Target: DUF1844 domain-containing protein from an Acidobacteriota bacterium, possibly one domain of it: MADQPQITFTLFVLSLAASAEIHLGSLPPPGSDKPQPPNLKAASHLIEVLAMLKDKTSGNLDEDEERRVDSVLYDLRLRFVEASGGEKRVVEP
Starting binder, a nanobody, numbered straight along the chain shown: EVQLVESGGGLVQAGGSLRLSCVASGIDYDLFYVAWYRQPPGNERDWVATILVLSIYYADSVKGRFTVSRDNAKNTLYLQMNSLEPEDTATYYCWDQRRNIWGQGTLVTVSS

Structure prediction before any mutation:
């Protein structure tokens, strides 16, 4: 079977999510089994990119694509709060 | 319950080839965040290769000799190892980085 999957909207979203998770310290980068310290500015920018993509594709996604981008954004925002220390931060609605 | 099972290890002569498989079992599994590691006898685990969704990364020691691929329809990750050397002798593990699940390993022995 194929060595690389065909590029789809879902795979693009997951690729951006993986980059954000690495910056959040939630996912180890390639070559390491340990997360790196959070880079919250880089993570925030990637989350904003995903939110912009969701907005620009509104009405043009199938149910699975829409569910996936919504799930990714929810999970990343939650992880952002956790990486921020969480004690006195307000969870974004 | 999700489990990863490696297979395909064995004894092979230096210069030979071997293909390892890592089969994921469980409901609605995908292999987008997966890696191969190896542990030489008496040593710590060494990174071999990673698939991070759309990107594939290799350790310098295996570039050009090893190829990772996946077949999501079969929930299987592959490691094709060519031009094997005695220092490639190790137990090879697959790792689901997102779920933090390791397989039990498959032993590869490369004789001179």
């Amino acid at each position: 079977m194929a060595d690389q999957p065909q590029i789809t909207f879902t795979l693009f979203v997951l690729s951006l999510a993986a980059s954000a998770e690495i910056h959040l310290g939630s996912l180890p980068p390639p070559g390491s089994d340990k997360p790196q310290p959070p880079n919250l500015k880089a993570a925030s920018h990637l989350i904003e990119v995903l939110a912009m993509l969701k907005d620009k594709t509104s009405g043009n996604l199938d149910e699975d694509e829409e569910r996936r981008v919504d799930s990714v954004l929810y999970d990343l925002r939650l992880r952002f709060v956790e990486a921020s220390g969480g004690e006195k931060r307000v969870v974004e609605p | 319950e999700v489990q990863l099972v490696e297979s395909g290890g064995g004894l092979v002569q230096a210069g030979g080839s071997l293909r390892l498989s890592c089969v994921a079992s469980g409901i609605d599994y995908d292999l987008f965040y997966v890696a191969w590691y190896r542990q030489p006898p008496g040593n710590e685990r060494d990174w071999v290769a990673t698939i991070l969704v759309l990107s594939i990364y290799y350790a310098d020691s295996v570039k050009g000799r090893f190829t990772v691929s996946r077949d999501n329809a079969k929930n299987t990750l592959y490691l094709q190892m060519n031009s094997l050397e005695p220092e490639d002798t190790a137990t090879y593990y697959c790792w689901d980085q997102r779920r933090n699940i390791w397989g039990q390993g498959t032993l590869v022995t490369v004789s001179s």

All structures and binding effects here are computed by a model, not measured.

## Step 1: Y33V

Would it be possible to say how predicted binding shifts, if at all, when Y33 in the binder's CDR1 becomes valine (Y33V)?

Result: It shifts upward, by a plain margin, so Y33V is carried forward.

Y33 rests against the target's L27, in the loop after the helix, and V33 keeps that contact. Nearby, the binder's Y37 adds a side-chain hydrogen bond to the backbone of the target's D33. One possible reason is polarity: the tyrosine hydroxyl has no recorded partner here, while valine offers leucine a purely nonpolar surface.

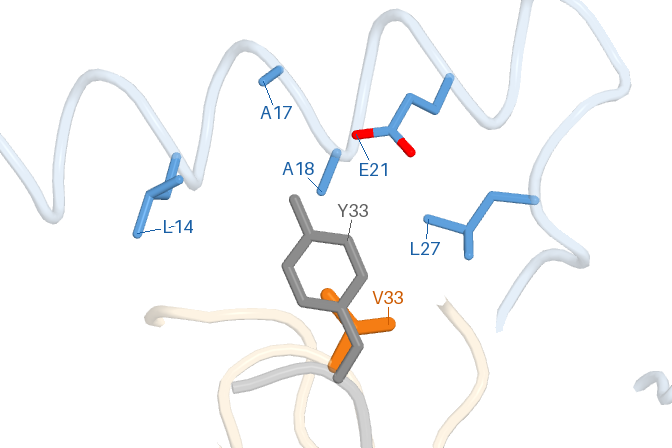
Y33V beside target residues L14, A17, A18, E21 and L27, with the old side chain gray, the new one orange and the target blue. Here and below, any dashes link polar atoms that lie close in one sampled model; the description keeps to bonds found in a majority of the models.

## Step 2: V33F/T50S

Categorise V33F/T50S by its predicted effect: affinity-enhancing, affinity-reducing or affinity-neutral. The first replacement is in CDR1, the second in CDR2.

Result: Affinity-reducing, by a large margin. The parent sequence keeps V33 and T50.

F33 holds the target's L27 and adds A18 on the helix. S50, however, has only a marginal contact with the target's P30, where T50 packs firmly. The binder's L52 also moves from A18 and I22 to P30. Serine's smaller side chain may leave P30 poorly covered, but the pair doesn't show which replacement does the harm.

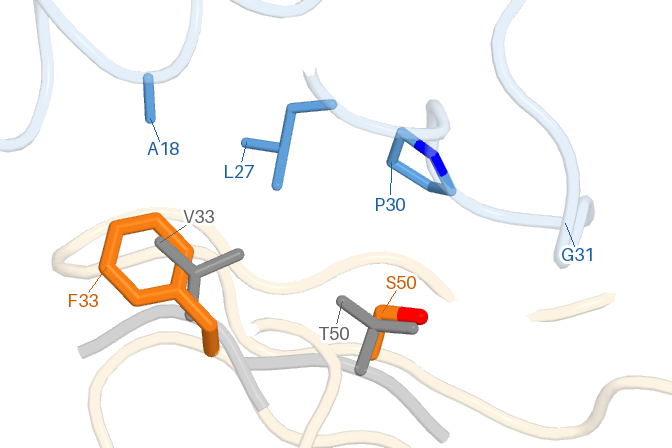
V33F and T50S beside target residues A18, L27, P30 and G31.

## Step 3: T50L/Y57H

We are deciding which designs to keep: is T50L/Y57H, two replacements in CDR2, predicted to bind the target worse than the parent sequence?

Result: Yes, far worse, so T50 and Y57 stay.

In the parent sequence, both side chains pack against the target's P30, a rigid, nonpolar loop residue. The model places neither L50 nor H57 with confidence, so there are no new contacts to interpret. Leucine's extra bulk may not fit where threonine does, though histidine could equally be responsible.

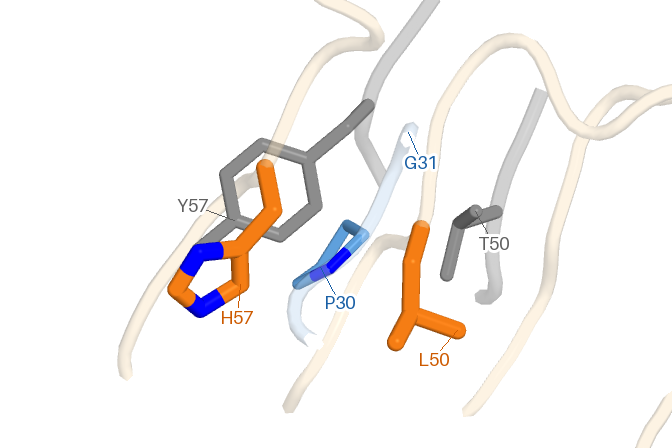
T50L and Y57H beside target residues P30 and G31.

## Step 4: L52Q/Y57V

Does L52Q/Y57V, again within CDR2, tend to improve or spoil predicted binding to the target?

Result: It tends to spoil it, by a plain margin. L52 and Y57 remain in the parent sequence.

L52 sits on the target's A18 and I22, a greasy patch of helix. Q52 keeps A18, loses I22 and picks up P30, while V57 still touches P30. The binder's Y37 also loses its hydrogen bonds to the backbones of S32 and D33. Glutamine's polar end is probably a poor match for the isoleucine, but Y57V may contribute too.

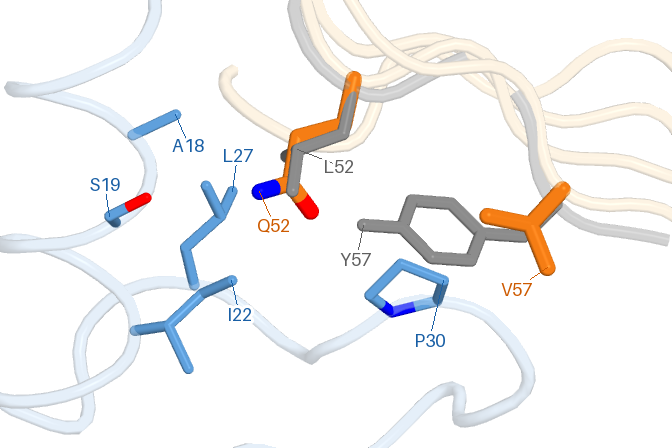
L52Q and Y57V beside target residues A18, S19, I22, L27 and P30.

## Step 5: T50K/R98I

Is T50K/R98I, one replacement in CDR2 and one in CDR3, predicted to be deleterious to binding of the target?

Result: Yes, strongly deleterious. T50 and R98 are kept.

T50 packs on the target's P30, and R98 forms a salt bridge with E21 on the helix. Neither K50 nor I98 has a confidently modelled position. Isoleucine carries no charge, so it cannot replace the salt bridge, which may explain part of the loss. How much comes from K50 is unknown.

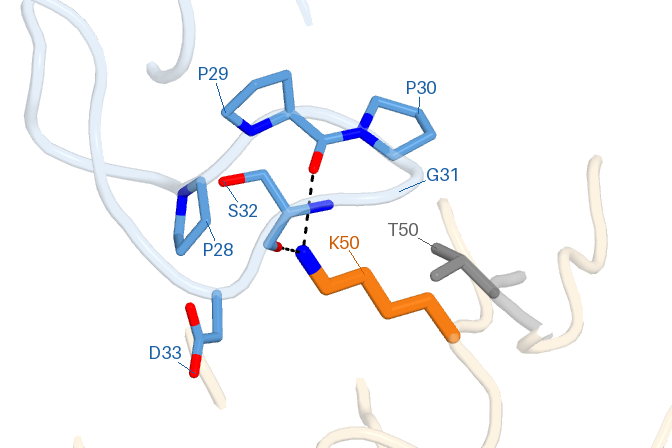
T50K beside target residues P28, P29, P30, G31, S32 and D33.

## Step 6: L52M/R98V

Would L52M/R98V, in CDR2 and CDR3, strengthen the binder's predicted grip on the target?

Result: No, it weakens the grip by a large margin, and the parent sequence is unchanged.

M52 keeps L52's contacts with the target's A18 and I22 and adds P30. V98 gives up the salt bridge with E21 for a faint touch on L27. Elsewhere, the binder's F32 loses L11 and L14, Y37 loses its bond to the D33 backbone, and the binder's D30 gains a salt bridge with the target's R68. Losing the charge pairing at E21 is a plausible cause, though the methionine isn't cleared.

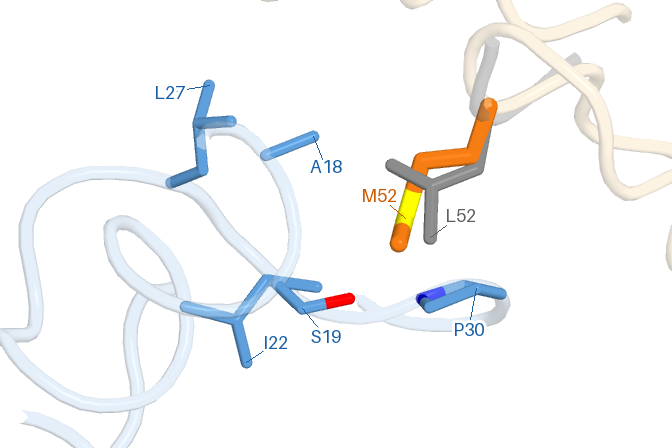
L52M beside target residues A18, S19, I22, L27 and P30.

## Step 7: F32L/Q97R

How does predicted binding shift, if at all, with F32L/Q97R, which changes one residue in CDR1 and one in CDR3?

Result: It shifts downward, by a plain margin. F32 and Q97 stay.

F32 packs on the target's L11 and L14, along the helix, but L32 reaches only L11. R97 preserves Q97's side-chain hydrogen bond to the backbone of P28. The binder's Y37 loses both of its bonds, to the backbones of S32 and D33. Those losses fit a weaker interface, but they cannot be assigned to either replacement.

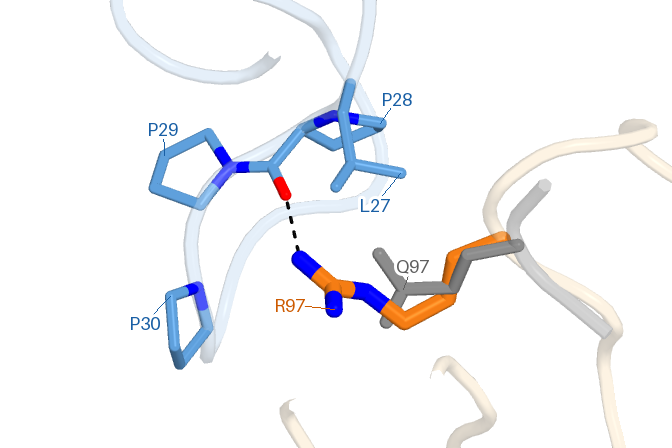
Q97R beside target residues L27, P28, P29 and P30.

## Step 8: F32Q

Categorise F32Q, a single CDR1 replacement, by its predicted effect: affinity-enhancing, affinity-reducing or affinity-neutral.

Result: Affinity-neutral. With nothing gained, the parent sequence keeps F32.

Q32 holds on to the target's L14 but lets go of L11, while the binder's L52 adds a contact with P30. Exchanging an aromatic ring for a polar chain might be expected to cost more on a leucine surface. That it doesn't suggests this position contributes little to the predicted binding.

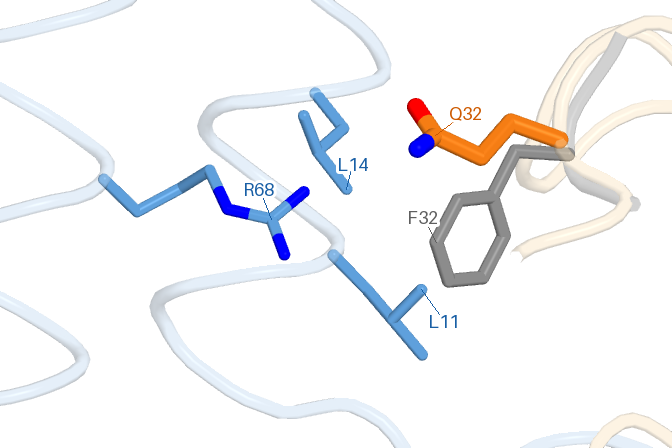
F32Q beside target residues L11, L14 and R68.

## Step 9: V33W

Should the design carrying V33W, in CDR1, be predicted to bind the target worse than the parent sequence?

Result: Yes, far worse, so V33 stays.

W33 keeps V33's contact with the target's L27 and adds A18. The binder's L52 gains P30 but loses I22. Tryptophan is much larger than valine, and its bulk may disturb the neighbouring packing. The contact list alone, with about as much gained as lost, doesn't account for so large a drop.

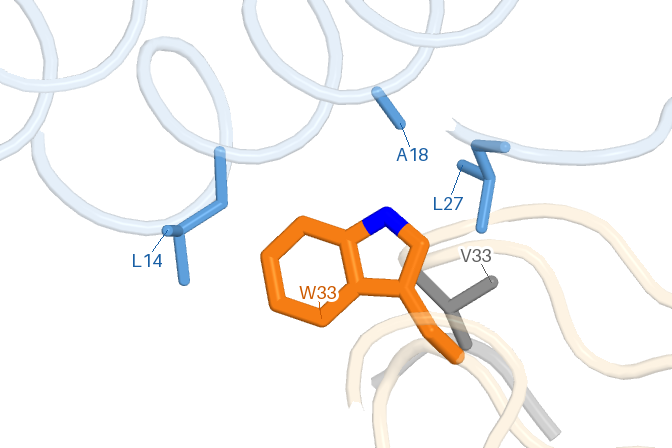
V33W beside target residues L14, A18 and L27.

## Step 10: V53Y/Q97I

Does V53Y/Q97I, with one replacement in CDR2 and one in CDR3, tend to improve or spoil predicted binding?

Result: It tends to improve it, by a plain margin. Y53 and I97 join V33 in the parent sequence.

V53 touches the target's L11, L14 and S15; Y53 keeps the last two and adds A18. At position 97, a hydrogen bond to the P28 backbone gives way to nonpolar packing on P28. The binder's L54 gains F12 and a bond from its own backbone to S15, whereas L52 trades A18 and I22 for P30, and F32 loses L14. Tyrosine's broader surface may suit the helix, but the two replacements aren't separated.

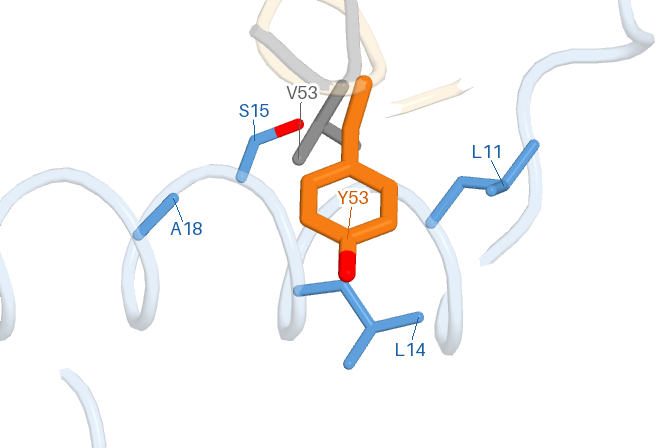
V53Y beside target residues L11, L14, S15 and A18.

## Step 11: T50A/Y57E

Is T50A/Y57E, a pair within CDR2, predicted to be deleterious to binding of the target?

Result: Yes, strongly deleterious. T50 and Y57 are retained.

Both parent residues pack on the target's P30. A50 hardly reaches it, while E57 still makes contact. Alanine is smaller than threonine, and glutamate puts a negative charge where an aromatic ring lay against proline. Either change could plausibly hurt, and the pair doesn't divide the blame.

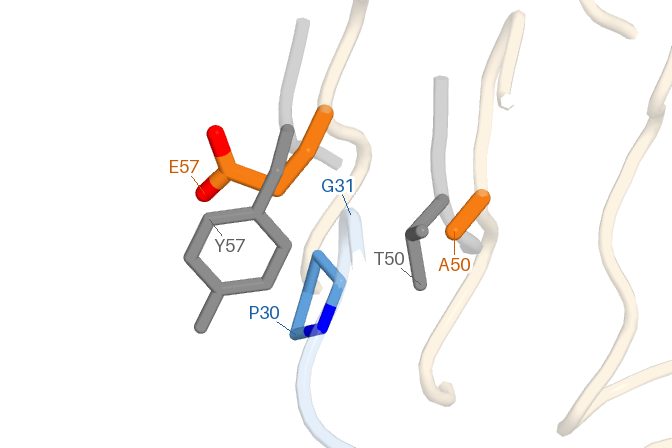
T50A and Y57E beside target residues P30 and G31.

## Step 12: L52F

Would L52F, a single CDR2 replacement, strengthen the binder's predicted grip on the target?

Result: No, it weakens it, by a plain margin. L52 stays in the parent sequence.

L52 now touches only the target's P30, whereas F52 reaches A18, I22, L27 and P30. The binder's Y53 also gains L11 and R98 gains L27, although L54 loses its backbone hydrogen bond to S15. On paper this is a richer interface, so the contacts don't explain the result. More contacts don't guarantee a better prediction.

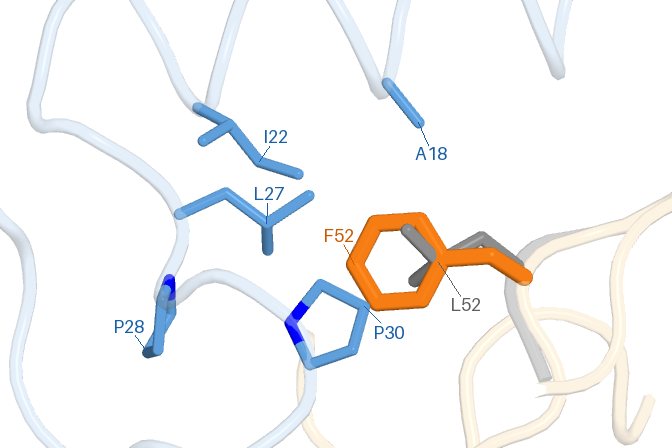
L52F beside target residues A18, I22, L27, P28 and P30.

## Step 13: Y53W

How does predicted binding shift, if at all, when the CDR2 tyrosine Y53 is exchanged for tryptophan, Y53W?

Result: It shifts downward, by a plain margin, and Y53 is kept.

W53 retains the target's L14 and S15, swaps A18 for L11, and makes a side-chain hydrogen bond to the backbone of L14. The binder's I97 also gains L27. Both residues are aromatic, so tryptophan's greater size may be the problem, but nothing in the contacts confirms it.

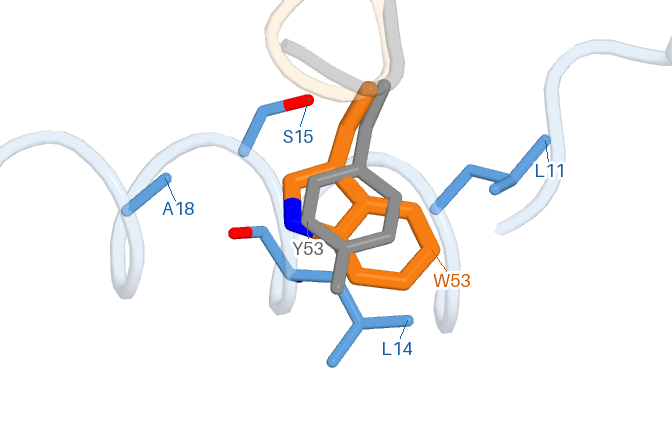
Y53W beside target residues L11, L14, S15 and A18.

## Step 14: V33W/Y53L

Categorise V33W/Y53L, in CDR1 and CDR2, by its predicted effect: affinity-enhancing, affinity-reducing or affinity-neutral.

Result: Affinity-reducing, by a large margin. V33 and Y53 remain.

W33 again holds the target's L27 and adds A18. L53 keeps L14 and S15, and exchanges A18 for L11. V33W was just as harmful alone in an earlier parent sequence, so it may well dominate here. Whether L53 adds to the damage can't be told.

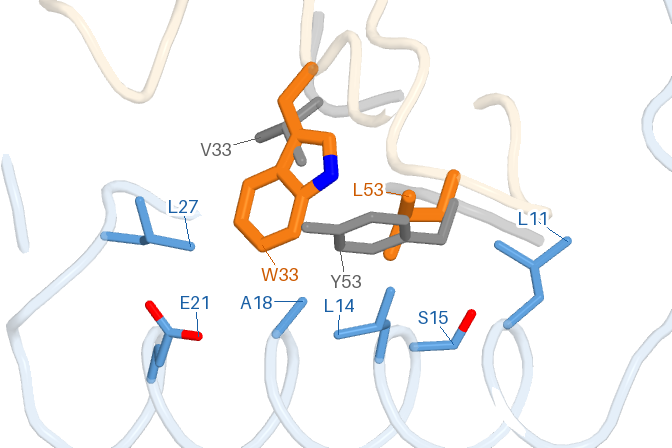
Y53L and V33W beside target residues L11, L14, S15, A18, E21 and L27.

## Step 15: L52F/L54I

Is the design with L52F/L54I, both in CDR2, predicted to bind the target worse than the parent sequence?

Result: Yes, worse by a plain margin, so both leucines stay.

F52 keeps the target's P30 and adds I22. I54 holds L11 and F12 and gains I7 and S15, but the backbone hydrogen bond from position 54 to S15 disappears. L52F alone also lowered the prediction, so this pair says little about isoleucine itself. Once more, the added packing doesn't explain the decline.

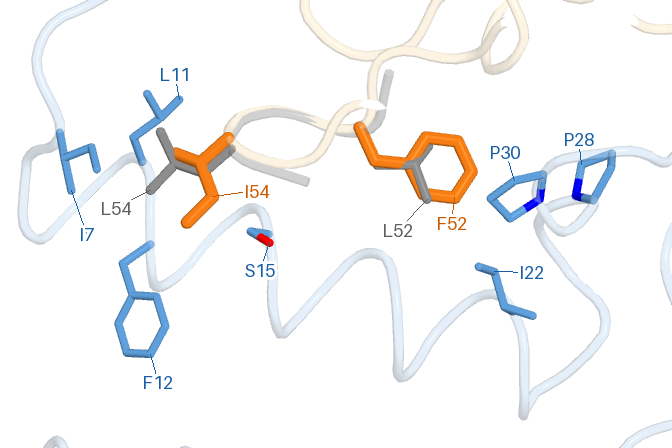
L52F and L54I beside target residues I7, L11, F12, S15, I22, P28 and P30.

## Step 16: F32Y/L52R

Does F32Y/L52R, in CDR1 and CDR2, tend to improve or spoil predicted binding to the target?

Result: It tends to spoil it, by a plain margin. F32 and L52 are kept.

Y32 keeps F32's contact with the target's L11. R52 leaves P30 for A18 and hydrogen-bonds to S19. The binder's T50 loses P30, and L54 loses its backbone bond to S15. Burying arginine's charge beside nonpolar residues probably costs more than one hydrogen bond returns, though F32Y isn't tested apart.

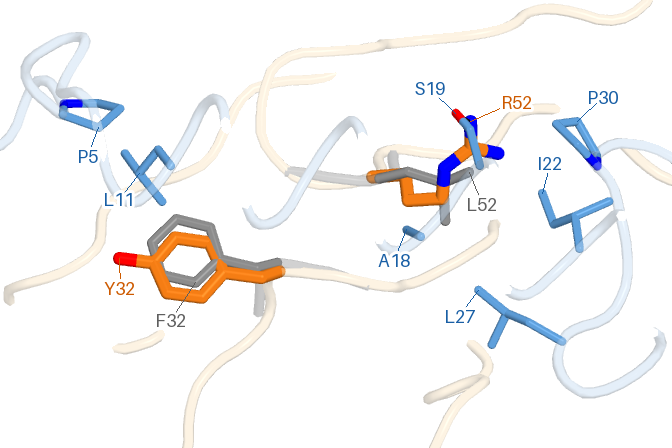
L52R and F32Y beside target residues P5, L11, A18, S19, I22, L27 and P30.

## Step 17: L52K

Is L52K, a single replacement in CDR2, predicted to be deleterious to binding of the target?

Result: Yes, strongly deleterious. The parent sequence retains L52.

K52 gives up the target's P30, packs on A18 and hydrogen-bonds to S19. The binder's L54 gains side-chain packing on S15 but loses its backbone bond there. Here the replacement stands alone, and the likely reason is lysine's charge, poorly matched to the nonpolar surface that leucine covers.

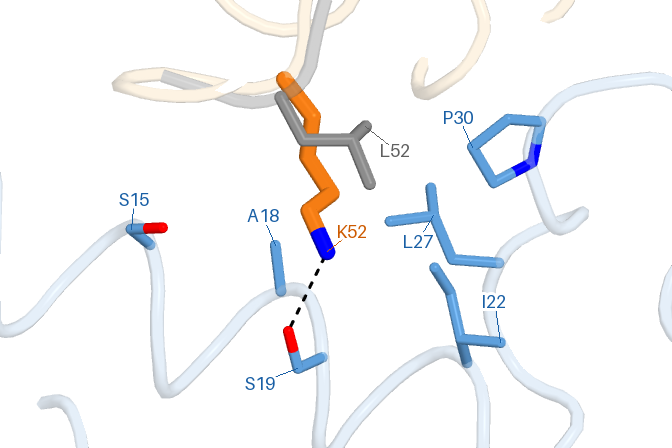
L52K beside target residues S15, A18, S19, I22, L27 and P30.

## Step 18: V33Y/L52F

Would V33Y/L52F, which joins a CDR1 replacement to one in CDR2, strengthen the binder's predicted grip on the target?

Result: Yes, it strengthens predicted binding by a plain margin, and both replacements are carried forward.

Y33 keeps V33's contact with the target's L27, adds P30, and makes side-chain hydrogen bonds to the backbones of P28 and P29. F52 keeps P30 and adds A18 and I22. The binder's F32 regains L14 and Y53 gains L11, while W47 loses P30 and L54 loses its backbone bond to S15. L52F failed beside V33, so its value seems to depend on its partner: this time the tyrosine hydroxyl has work to do. Y33 without F52 is untested in this parent sequence.

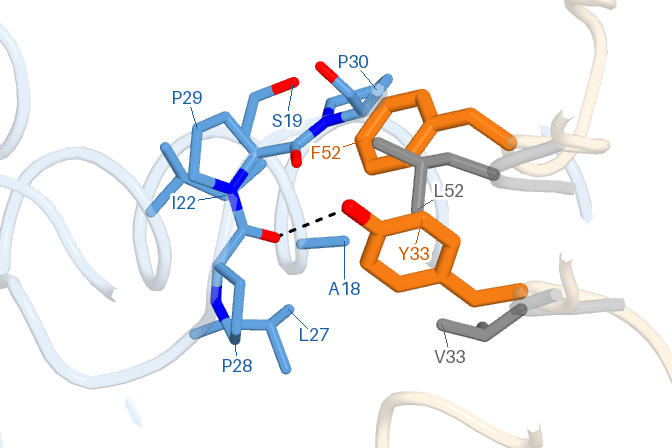
L52F and V33Y beside target residues A18, S19, I22, L27, P28, P29 and P30.

## The best design

The last parent sequence is the best overall, predicted to bind far better than the start. It differs from the start at three positions, L52F, V53Y and Q97I, since position 33 has returned to tyrosine.

Final binder: EVQLVESGGGLVQAGGSLRLSCVASGIDYDLFYVAWYRQPPGNERDWVATIFYLSIYYADSVKGRFTVSRDNAKNTLYLQMNSLEPEDTATYYCWDIRRNIWGQGTLVTVSS

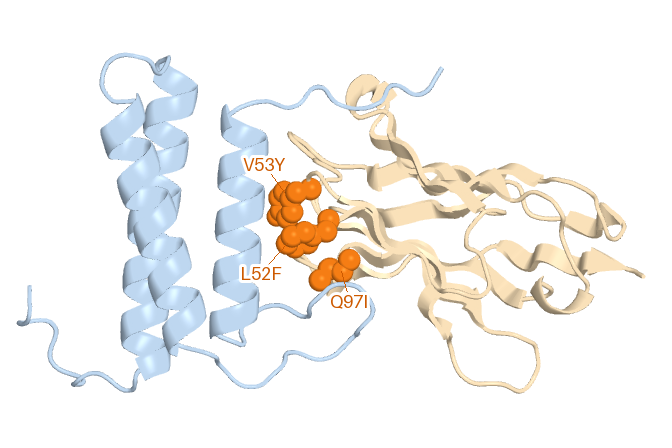
The whole final complex, with the target pale blue, the binder pale orange and the side chains that differ from the start shown as orange spheres.

## What this target wants from a binder

The predictions favor a binder that covers two neighbouring surfaces: the nonpolar helix face around the target's L11, L14, A18 and I22, and the proline-rich loop from L27 to D33.

Binder positions 33 and 52 are best chosen together. Tyrosine at 33 with phenylalanine at 52 is the favored pair, whereas valine at 33 goes better with leucine at 52. Tryptophan at 33 is strongly disfavored. At 52, lysine is clearly poor, and arginine and glutamine also fell short, though only in pairs.

At 53, the predictions favor tyrosine: tryptophan is worse, and leucine failed only alongside a harmful partner. Isoleucine at 97 suits P28, but its benefit was never separated from that of Y53.

Against P30, threonine at 50 and tyrosine at 57 look worth keeping. Every design that changed either one did worse, always with a second replacement, so the individual costs remain uncertain. The same caution applies to arginine at 98, whose positive charge pairs with the target's E21: both designs that removed it fell far behind.

Position 32 is more forgiving, since glutamine matched phenylalanine there. The broader lesson is to match polarity first, avoid unpaired charge on the nonpolar patch, and not judge a replacement by its number of contacts alone.